The starting design is an antibody Fv directed at the competence protein ComGG from Lactococcus, whose sequence here may represent a single domain.

Target: MTAVVDNQKNLNSQKSFLIAQLMAKMTVGMSHDQTNGKIVFNHGRVEYQKTGEKLVISVSLTDGGDYRFKLPLSEKTN

Starting design: VH: EVQLEQSGAELMKPGASVKISCKATGYTFTDYFIEWIKQRPGHSLEWIGEIYPGLGLAYYNEKVKGKVTFTADASSNTAYMQLSSLTSEDSAVYYCARYNPNDQYWGQGTTLTVSS VL: DIELTQSPATLSVTPGDSVSLSCRASQSIYGFLHWYQQKSHESPRLLIKYASQLMSGIPSRFSGSGSGTDFTLSINSVETEDFGVYFCQQTWSKQYTFGGGTKLDIK

Predicted structure:
Amino acid sequence: MTAVVDNQKNLNSQKSFLIAQLMAKMTVGMSHDQTNGKIVFNHGRVEYQKTGEKLVISVSLTDGGDYRFKLPLSEKTN
Amino acid sequence: EVQLEQSGAELMKPGASVKISCKATGYTFTDYFIEWIKQRPGHSLEWIGEIYPGLGLAYYNEKVKGKVTFTADASSNTAYMQLSSLTSEDSAVYYCARYNPNDQYWGQGTTLTVSS
Amino acid sequence: DIELTQSPATLSVTPGDSVSLSCRASQSIYGFLHWYQQKSHESPRLLIKYASQLMSGIPSRFSGSGSGTDFTLSINSVETEDFGVYFCQQTWSKQYTFGGGTKLDIK
């Protein structure tokens, strides 16, 4: 899993990153057959787009944090 | 059929406040974001922000923080945008739109004129 | 904010011509780019979402391409109803922004 952090804002940055990471992982499962979409969470919103075998994800938290992820569409490990 | 019906044109004095409404029909109001868009004459579109009525979560363009407030009333299926401390820069057409990845619906626009 | 630069500002064509409109982002927005059409005195209409996905009810003569920073809206064989202003929008950043628009005019 690859995570990109644009800015580090304050003492809560580690918590915000973990929340954003969770939202991104949940988005993989919630995307199903959609090639793109926008999902609301209690802590923010997510926009995603499938690119090849990965899901490109933009997370916007209510606290102002902005996080980006590229996650594989399959979570299988062998 | 999805429809967004906006309130009528407003003529306001500088320093006043105005509340523009967007009444939604034909879908579950609380399940979709409502976007607010500004367009001054001869200018491009400007995103003001959005509200998710089901959770009351609002996101604002940073340029309008302190000037704009979004609210939503689930009992009347109506979203509102309030503009305060009006100036001539606020004269524009304001649109509401329903965002959905599969479709998008726009209100007819509300013209606001702030006389200088 | 992510800036979107549209070119040309005005494009004058004869019905039947094929045209391409450009939108360039100041930084990568991946495929989070959307195209709108606005005719005089009308609300904008979403034509293409996520760079290349044609919205329901939009004629197949419209298409979109690109990713990253460079995006193109193409109209194959322009019809008289296509004249108006075209805007691009990005939703990659939490601060959504629009391009300045391209006016498609009759020659």
């Amino acid at each position: 899993m690859t995570a990109v952090v644009d800015n580090q804002k304050n003492l809560n940055s580690q918590k915000s990153f973990l929340i954003a990471q969770l939202m991104a992982k949940m988005t993989v499962g919630m995307s199903h057959d959609q090639t793109n979409g926008k999902i609301v969470f209690n802590h923010g919103r997510v926009e995603y787009q499938k690119t090849g075998e990965k899901l490109v994800i933009s997370v916007s938290l209510t606290d102002g944090g902005d996080y980006r992820f590229k996650l594989p569409l399959s979570e299988k490990t062998n | 059929e999805v429809q967004l019906e906006q309130s009528g044109a407003e003529l306001m004095k500088p320093g006043a406040s105005v509340k523009i409404s967007c009444k939604a029909t034909g879908y579950t109001f609380t399940d979709y974001f409502i976007e607010w868009i500004k367009q001054r004459p001869g200018h491009s579109l400007e995103w003001i922000g959005e509200i998710y009525p089901g959770l009351g979560l609002a996101y604002y363009n940073e340029k309008v923080k302190g000037k704009v407030t979004f609210t939503a009333d689930a009992s009347s299926n109506t979203a509102y945008m309030q503009l305060s401390s009006l100036t001539s820069e606020d004269s524009a057409v304001y649109y509401c739109a329903r965002y959905n990845p599969n479709d998008q619906y726009w209100g007819q626009g509300t013209t606001l004129t702030v006389s200088s | 904010d992510i800036e979107l630069t549209q070119s040309p500002a005005t494009l004058s064509v004869t019905p039947g011509d094929s045209v391409s409109l450009s939108c360039r982002a100041s930084q990568s927005i991946y495929g989070f780019l959307h195209w709108y059409q606005q005719k005089s005195h009308e609300s904008p209409r979403l034509l293409i979402k996520y760079a290349s996905q044609l919205m329901s009810g939009i004629p197949s003569r419209f298409s979109g391409s690109g990713s990253g920073t460079d995006f193109t809206l193409s109209i194959n064989s322009v019809e008289t109803e296509d004249f108006g202003v075209y805007f691009c929008q990005q939703t990659w950043s939490k601060q959504y922004t629009f391009g300045g628009g391209t006016k498609l005019d009759i020659k």

All structures and binding effects described here are inferred by computation, not measured. Heavy- and light-chain residues carry the prefixes H: and L:, target residues carry none, and numbering is sequential along each chain rather than by an antibody scheme.

The Fv sits across the target's strands. H:E35 forms a salt bridge with K38, and H:E50 with both K38 and R45. Around them, H:F33, H:Y52, H:Y59 and H:Y99 cover the patch formed by K38, V40 and R45, while L:Y96 hydrogen-bonds to K38, R45 and E47. Further along, L:F32 lies over E47 to Q49, L:Y30 against V56 and K70, and L:W92 across V56 to S58 and R68. L:K94 reaches the backbone of G64.

## Mutant 1: H:F33I

As a result of H:F33I, predicted affinity toward the target is lost relative to the starting design. The original CDR-H1 ring rests on K38, V40 and R45, and branched isoleucine may cover them less well. The mutant cannot be placed reliably, so its contacts are unknown. The starting design remains the current lead.

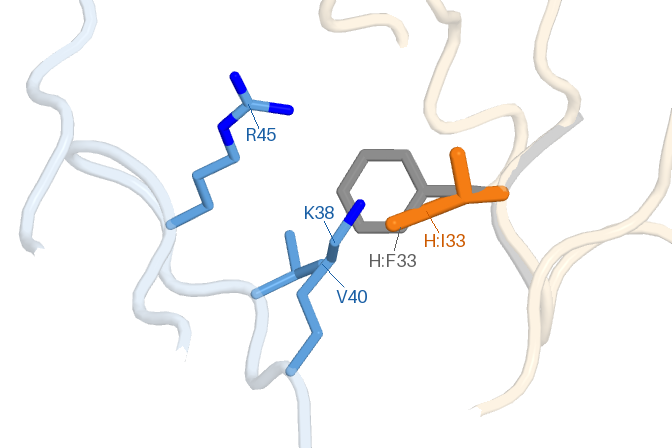
H:F33I is shown near K38, V40 and R45, with the old side chain gray, the new one orange and target residues blue. Throughout, dashed lines are the polar contacts of just the one model drawn; the discussion ignores those that don't recur across predictions.

## Mutant 2: H:F33Q

The modelled interaction of H:F33Q loses strength against the current lead. Again no dependable pose emerges. Polar, flexible glutamine is plausibly a poor substitute for a flat ring against V40 and the hydrocarbon stems of K38 and R45. Phenylalanine stays.

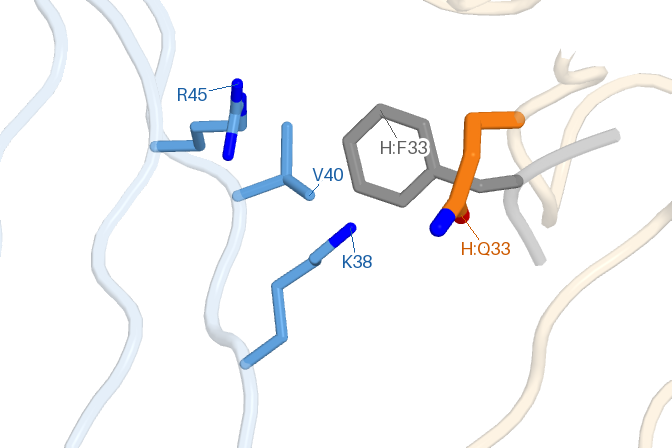
H:F33Q is shown with K38, V40 and R45.

## Mutant 3: H:P101N

With H:P101N, engagement with the target is predicted to intensify. The CDR-H3 proline only grazes N36, and asparagine lightly brushes Q34, N36 and G37, while L:Y96 loses its hold on R45. These contacts do not explain the gain, although removing proline may let the loop relax. This mutant becomes the current lead.

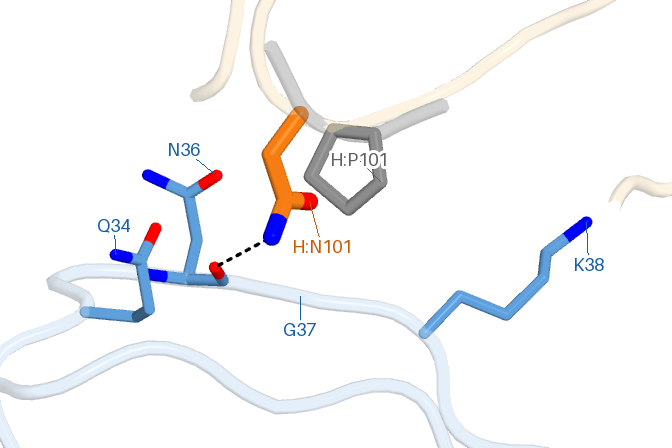
H:P101N is shown with Q34, N36, G37 and K38.

## Mutant 4: L:F32Y + L:Y96L

As a result of L:F32Y + L:Y96L, computed affinity falls. In the current lead, L:F32 covers E47 to Q49 and V56, and L:Y96 in CDR-L3 hydrogen-bonds to K38 and E47. Leucine cannot make those bonds, but with both positions changed and the pose uncertain, the cause is unresolved. Neither mutation is kept.

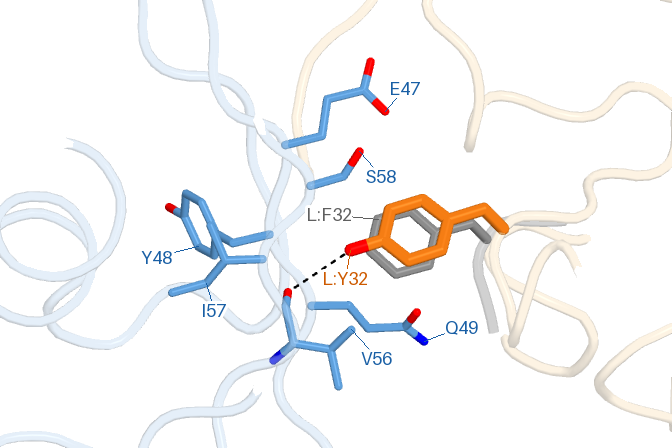
L:F32Y is shown with E47, Y48, Q49 and V56.

## Mutant 5: L:S93G + L:K94R

The predicted interaction of L:S93G + L:K94R gains considerable strength over the current lead. Lysine in CDR-L3 bonds to the G64 backbone and leans on D66. Arginine forms a salt bridge with D66, bonds to the L61 backbone and rests on S60 and G64, while its own backbone bonds to R45. H:Y59 and H:N101 also gain bonds to the backbones of S60 and K38, respectively.

The broad guanidinium group seems suited to this mix of acid and exposed backbone. L:G93, like the serine before it, hardly meets the target but may help the loop adjust, so the credit cannot be divided. Both mutations are carried forward.

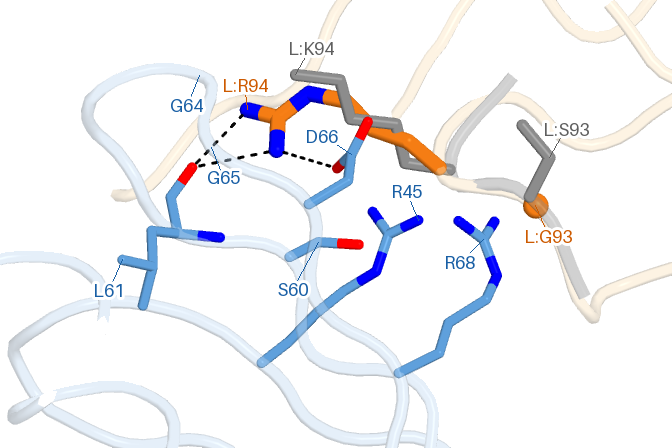
L:S93G + L:K94R is shown with R45, S60, L61, G64, D66 and R68.

## Mutant 6: L:Y50Q + L:R94K

With L:Y50Q + L:R94K, modelled engagement fades. Glutamine in CDR-L2 keeps the tyrosine's contact with N36 and adds a hydrogen bond to Q49. Lysine bonds to the G64 backbone but gives up the D66 salt bridge and the L61 bond. Positive charge alone may be insufficient there, although L:Y50Q could share the blame. The current lead stands.

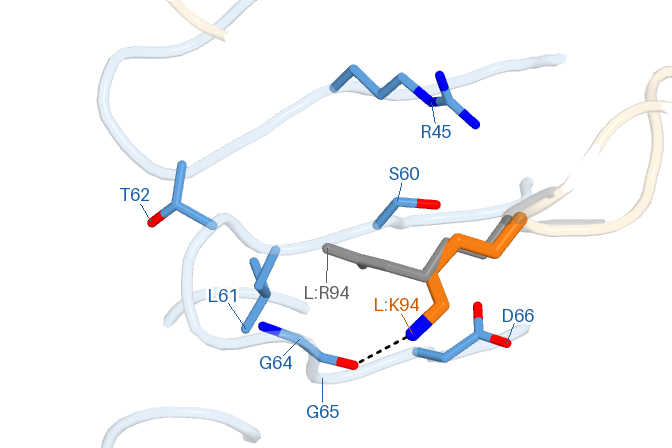
L:R94K is shown with S60, L61, G64 and D66.

## Mutant 7: L:Y30F + L:R94Y

As a result of L:Y30F + L:R94Y, predicted affinity drops sharply. Phenylalanine in CDR-L1 preserves the contacts with V56 and K70. Tyrosine at L:94 still covers S60, G64 and D66, but without the salt bridge or the L61 bond. The missing polar contacts are the likelier cause, and the pair is discarded.

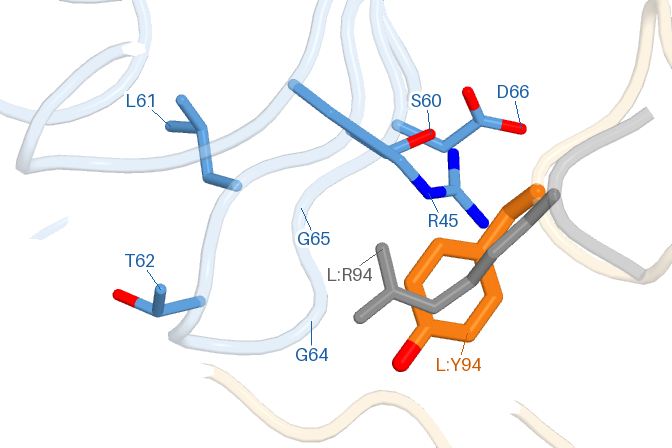
L:R94Y is shown with S60, L61, G64 and D66.

## Mutant 8: H:F33I + L:Y96R

The computed interaction of H:F33I + L:Y96R loses much strength against the current lead. Isoleucine reaches V40 and R45 but not K38. Arginine trades the tyrosine's hydrogen bonds for a salt bridge with E47, bringing positive charge close to R45. H:E50 also loses its bridge to K38. Repulsion may compound the cost already seen for H:F33I alone, and neither mutation is retained.

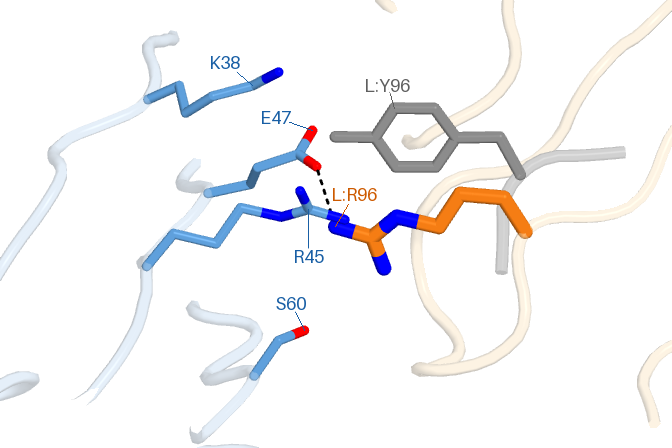
L:Y96R is shown with K38, R45 and E47.

## Mutant 9: L:T91M

With L:T91M, predicted engagement remains about steady. Threonine and methionine both merely skim E47 here, suggesting that this CDR-L3 position contributes little in the current lead. Neighbouring L:G93 and L:R94 gain bonds involving the backbone without a clear benefit. Threonine stays.

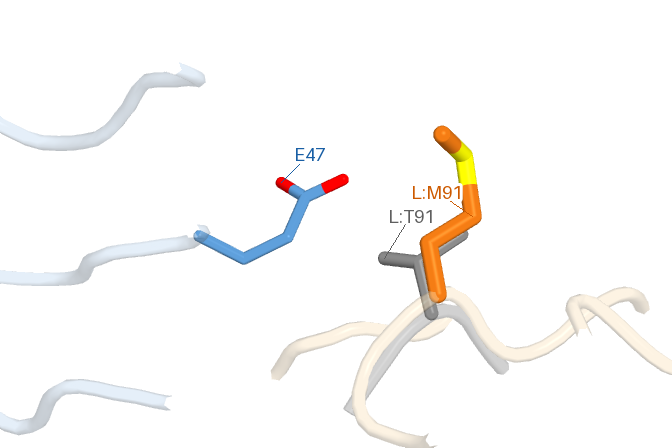
L:T91M is shown with E47.

## Mutant 10: H:N101F + L:R94G

As a result of H:N101F + L:R94G, much of the predicted affinity is lost. Phenylalanine lies against G37 and K38 but lacks the asparagine's bond to the K38 backbone. Glycine removes the arginine's network around D66, and H:Y59 loses its bond to S60. Either polar loss could contribute, and the pair is dropped.

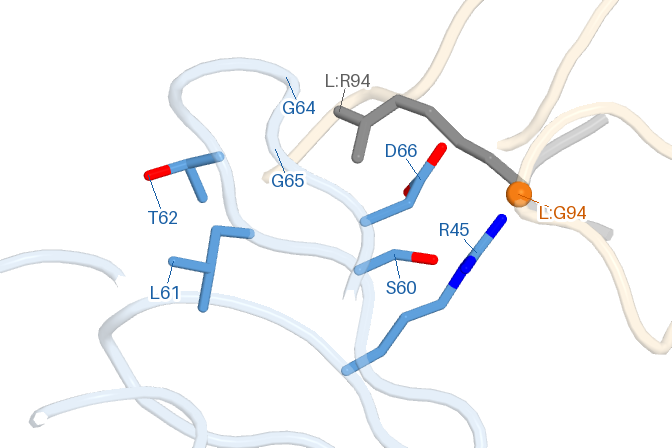
L:R94G is shown with R45, S60, L61, G64 and D66.

## Mutant 11: H:L57M + L:F32S

The modelled interaction of H:L57M + L:F32S gains strength over the current lead. Leucine in CDR-H2 contacts only T62, whereas the longer, flexible methionine also reaches V40 and G44. Serine replaces the ring's packing over E47 to Q49 with hydrogen bonds to E47 and Q49. L:Y50 and L:T91 also bond to E47, while L:Y96 releases it. Either change could account for the gain, and both enter the current lead.

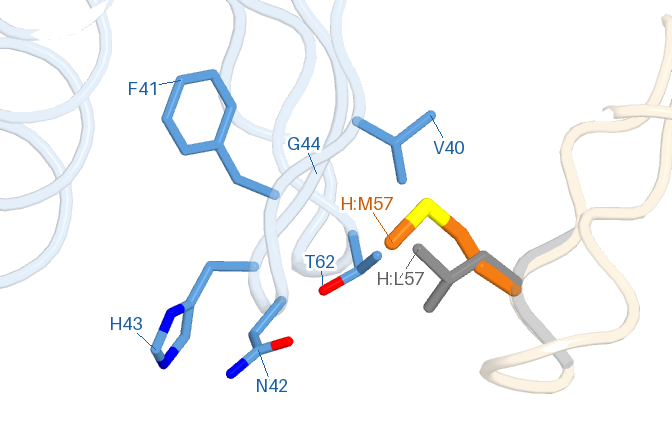
H:L57M is shown with V40, G44 and T62.

## Mutant 12: L:Y30R

With L:Y30R, engagement is predicted to fade markedly. The tyrosine rests on Q49 and V56, and the mutant has no trustworthy pose. Arginine may cover that surface poorly and be repelled by nearby K70. Tyrosine is retained.

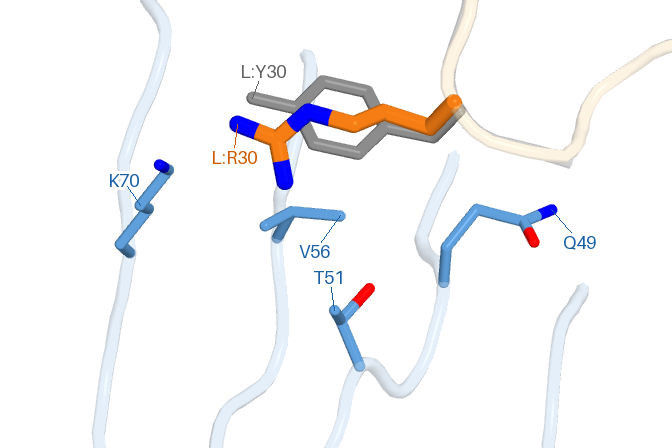
L:Y30R, laid onto the earlier design's pose, is shown with Q49, T51, V56 and K70.

## Mutant 13: L:S32F

As a result of L:S32F, predicted affinity is neither clearly gained nor lost. The restored ring covers E47 to Q49 in place of the serine's hydrogen bonds, and L:Y96 bonds to E47 again as L:Y50 and L:T91 let go. The two arrangements appear equivalent, which points to H:L57M as the main source of the gain in mutant 11. Serine stays.

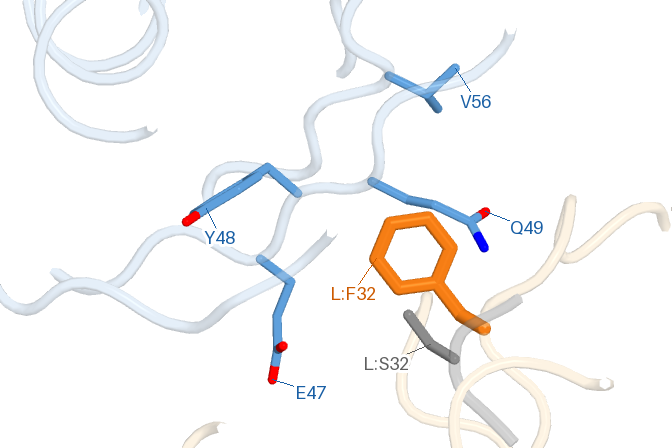
L:S32F is shown with E47, Y48 and Q49.

## Mutant 14: H:A58I + L:S32F

The computed interaction of H:A58I + L:S32F roughly keeps the strength of the current lead. Neither alanine nor isoleucine at this CDR-H2 position makes lasting contact with the target. Phenylalanine again exchanges hydrogen bonds for packing, now extending to V56. H:A58I appears to add nothing, and the current lead is unchanged.

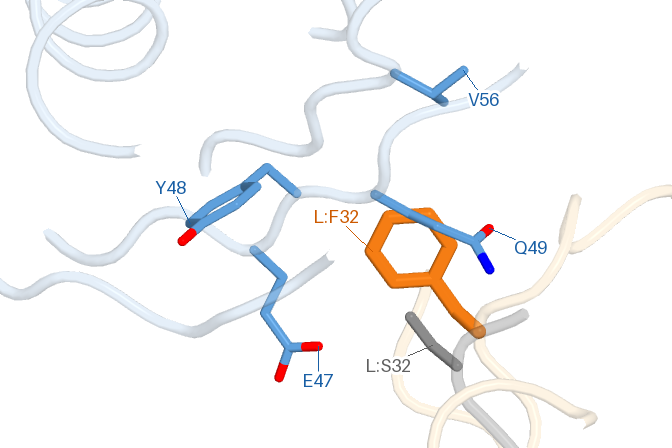
L:S32F is shown with E47, Y48, Q49 and V56.

## Mutant 15: L:T91K + L:Y96Q

With L:T91K + L:Y96Q, modelled engagement fades steeply. Lysine loses the threonine's hydrogen bond to E47 and forms no salt bridge despite its charge. Glutamine makes no stable contact where tyrosine bonds to K38 and lies against R45. Since L:91 tolerated methionine earlier, losing the tyrosine is the likelier cause, though a misplaced lysine may also cost. Neither is kept.

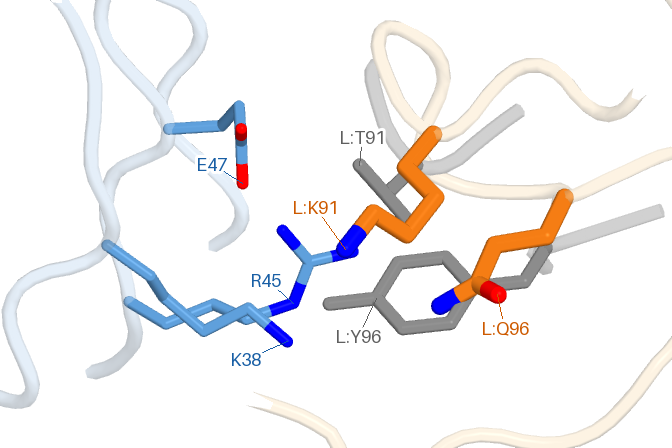
L:T91K + L:Y96Q is shown with K38, R45 and E47.

## Mutant 16: H:F33L

As a result of H:F33L, predicted affinity falls substantially. Leucine keeps V40 and R45 but misses K38. The salt bridge from H:E50 to K38 disappears, and H:M57 leaves V40 and G44. Hydrophobicity alone seems inadequate, and the ring may also organize its neighbours. Phenylalanine stays.

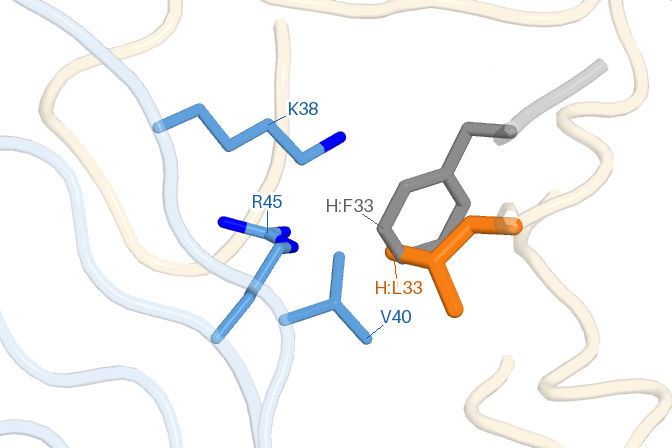
H:F33L is shown with K38, V40 and R45.

## Mutant 17: H:E35G + L:Y96W

The predicted interaction of H:E35G + L:Y96W loses a great deal of strength against the current lead. Glycine removes the CDR-H1 acid that pairs with K38, and bulkier tryptophan lacks the hydroxyl that bonds to the same lysine. Weaker anchoring of K38 is a plausible cause, but no reliable pose confirms it. Both mutations are set aside.

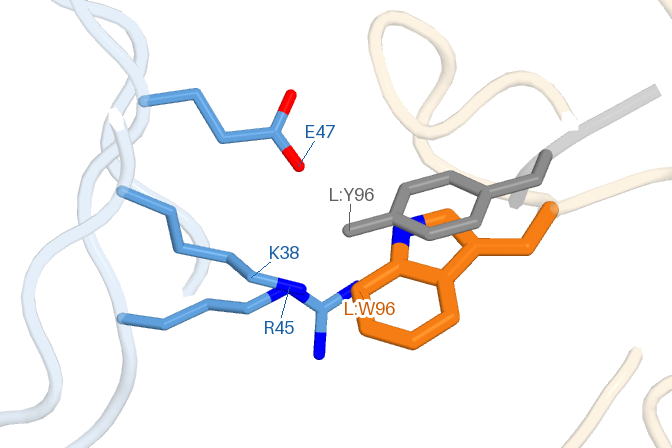
L:Y96W is shown with K38, R45 and E47.

## Mutant 18: H:M57Q + L:R94N

With H:M57Q + L:R94N, computed engagement fades. Glutamine bonds to the backbones of F41 and N42 but gives up methionine's packing on V40 and G44. The shorter, neutral asparagine still touches D66 but loses the salt bridge and the bonds to L61, G64 and G65. The new bonds apparently do not repay these losses, and the current lead stands.

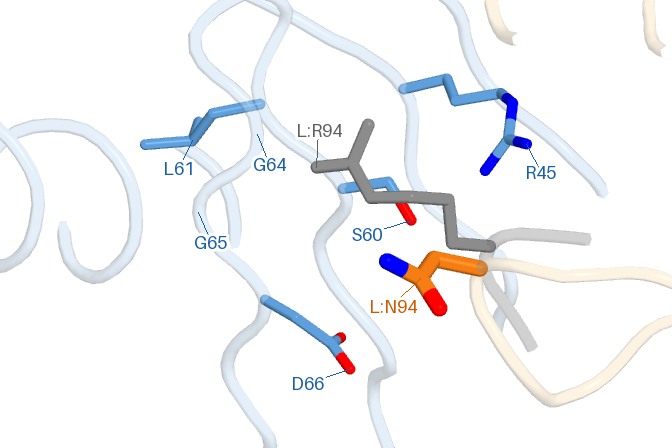
L:R94N is shown with R45, S60, L61, G64, G65 and D66.

## The best design and the target's preferences

The best design is mutant 11, which carries H:L57M + H:P101N + L:F32S + L:S93G + L:K94R. It is predicted to bind far better than the starting design, with a confidently modelled interface.

Final design: VH: EVQLEQSGAELMKPGASVKISCKATGYTFTDYFIEWIKQRPGHSLEWIGEIYPGLGMAYYNEKVKGKVTFTADASSNTAYMQLSSLTSEDSAVYYCARYNNNDQYWGQGTTLTVSS VL: DIELTQSPATLSVTPGDSVSLSCRASQSIYGSLHWYQQKSHESPRLLIKYASQLMSGIPSRFSGSGSGTDFTLSINSVETEDFGVYFCQQTWGRQYTFGGGTKLDIK

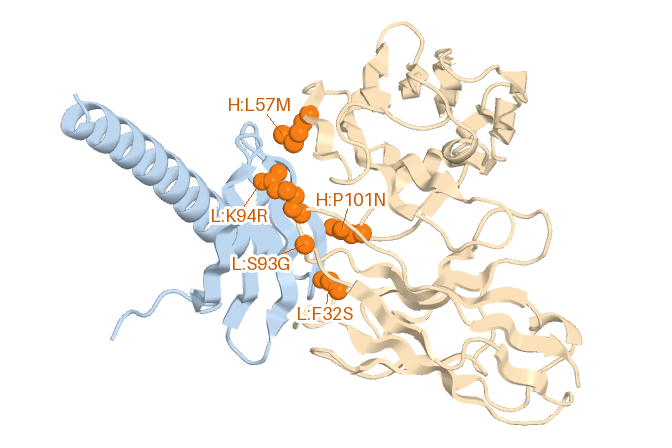
The whole final complex is shown with the target pale blue, the binder pale orange and side chains that differ from the start as orange spheres.

Around K38, V40 and R45, the predictions favor an aromatic ring at H:33, the acids H:E35 and H:E50, and tyrosine at L:96. Near D66 they favor arginine at L:94, accompanied by L:G93, pairing with the acid and bonding to exposed backbone. Methionine at H:57 suits V40, G44 and T62, and asparagine at H:101 reaches the K38 backbone. L:Y30 covers Q49 and V56, beside the extensive but untested contact of L:W92. There is more freedom near E47, where L:32 accepts serine or phenylalanine and L:91 threonine or methionine.

The predictions argue against aliphatic or polar replacements for H:F33, arginine at L:30, and probably positive charge beside R45. Every replacement of L:R94 or L:Y96 also lowers predicted affinity, although each comes with a second mutation, so their individual importance is inferred.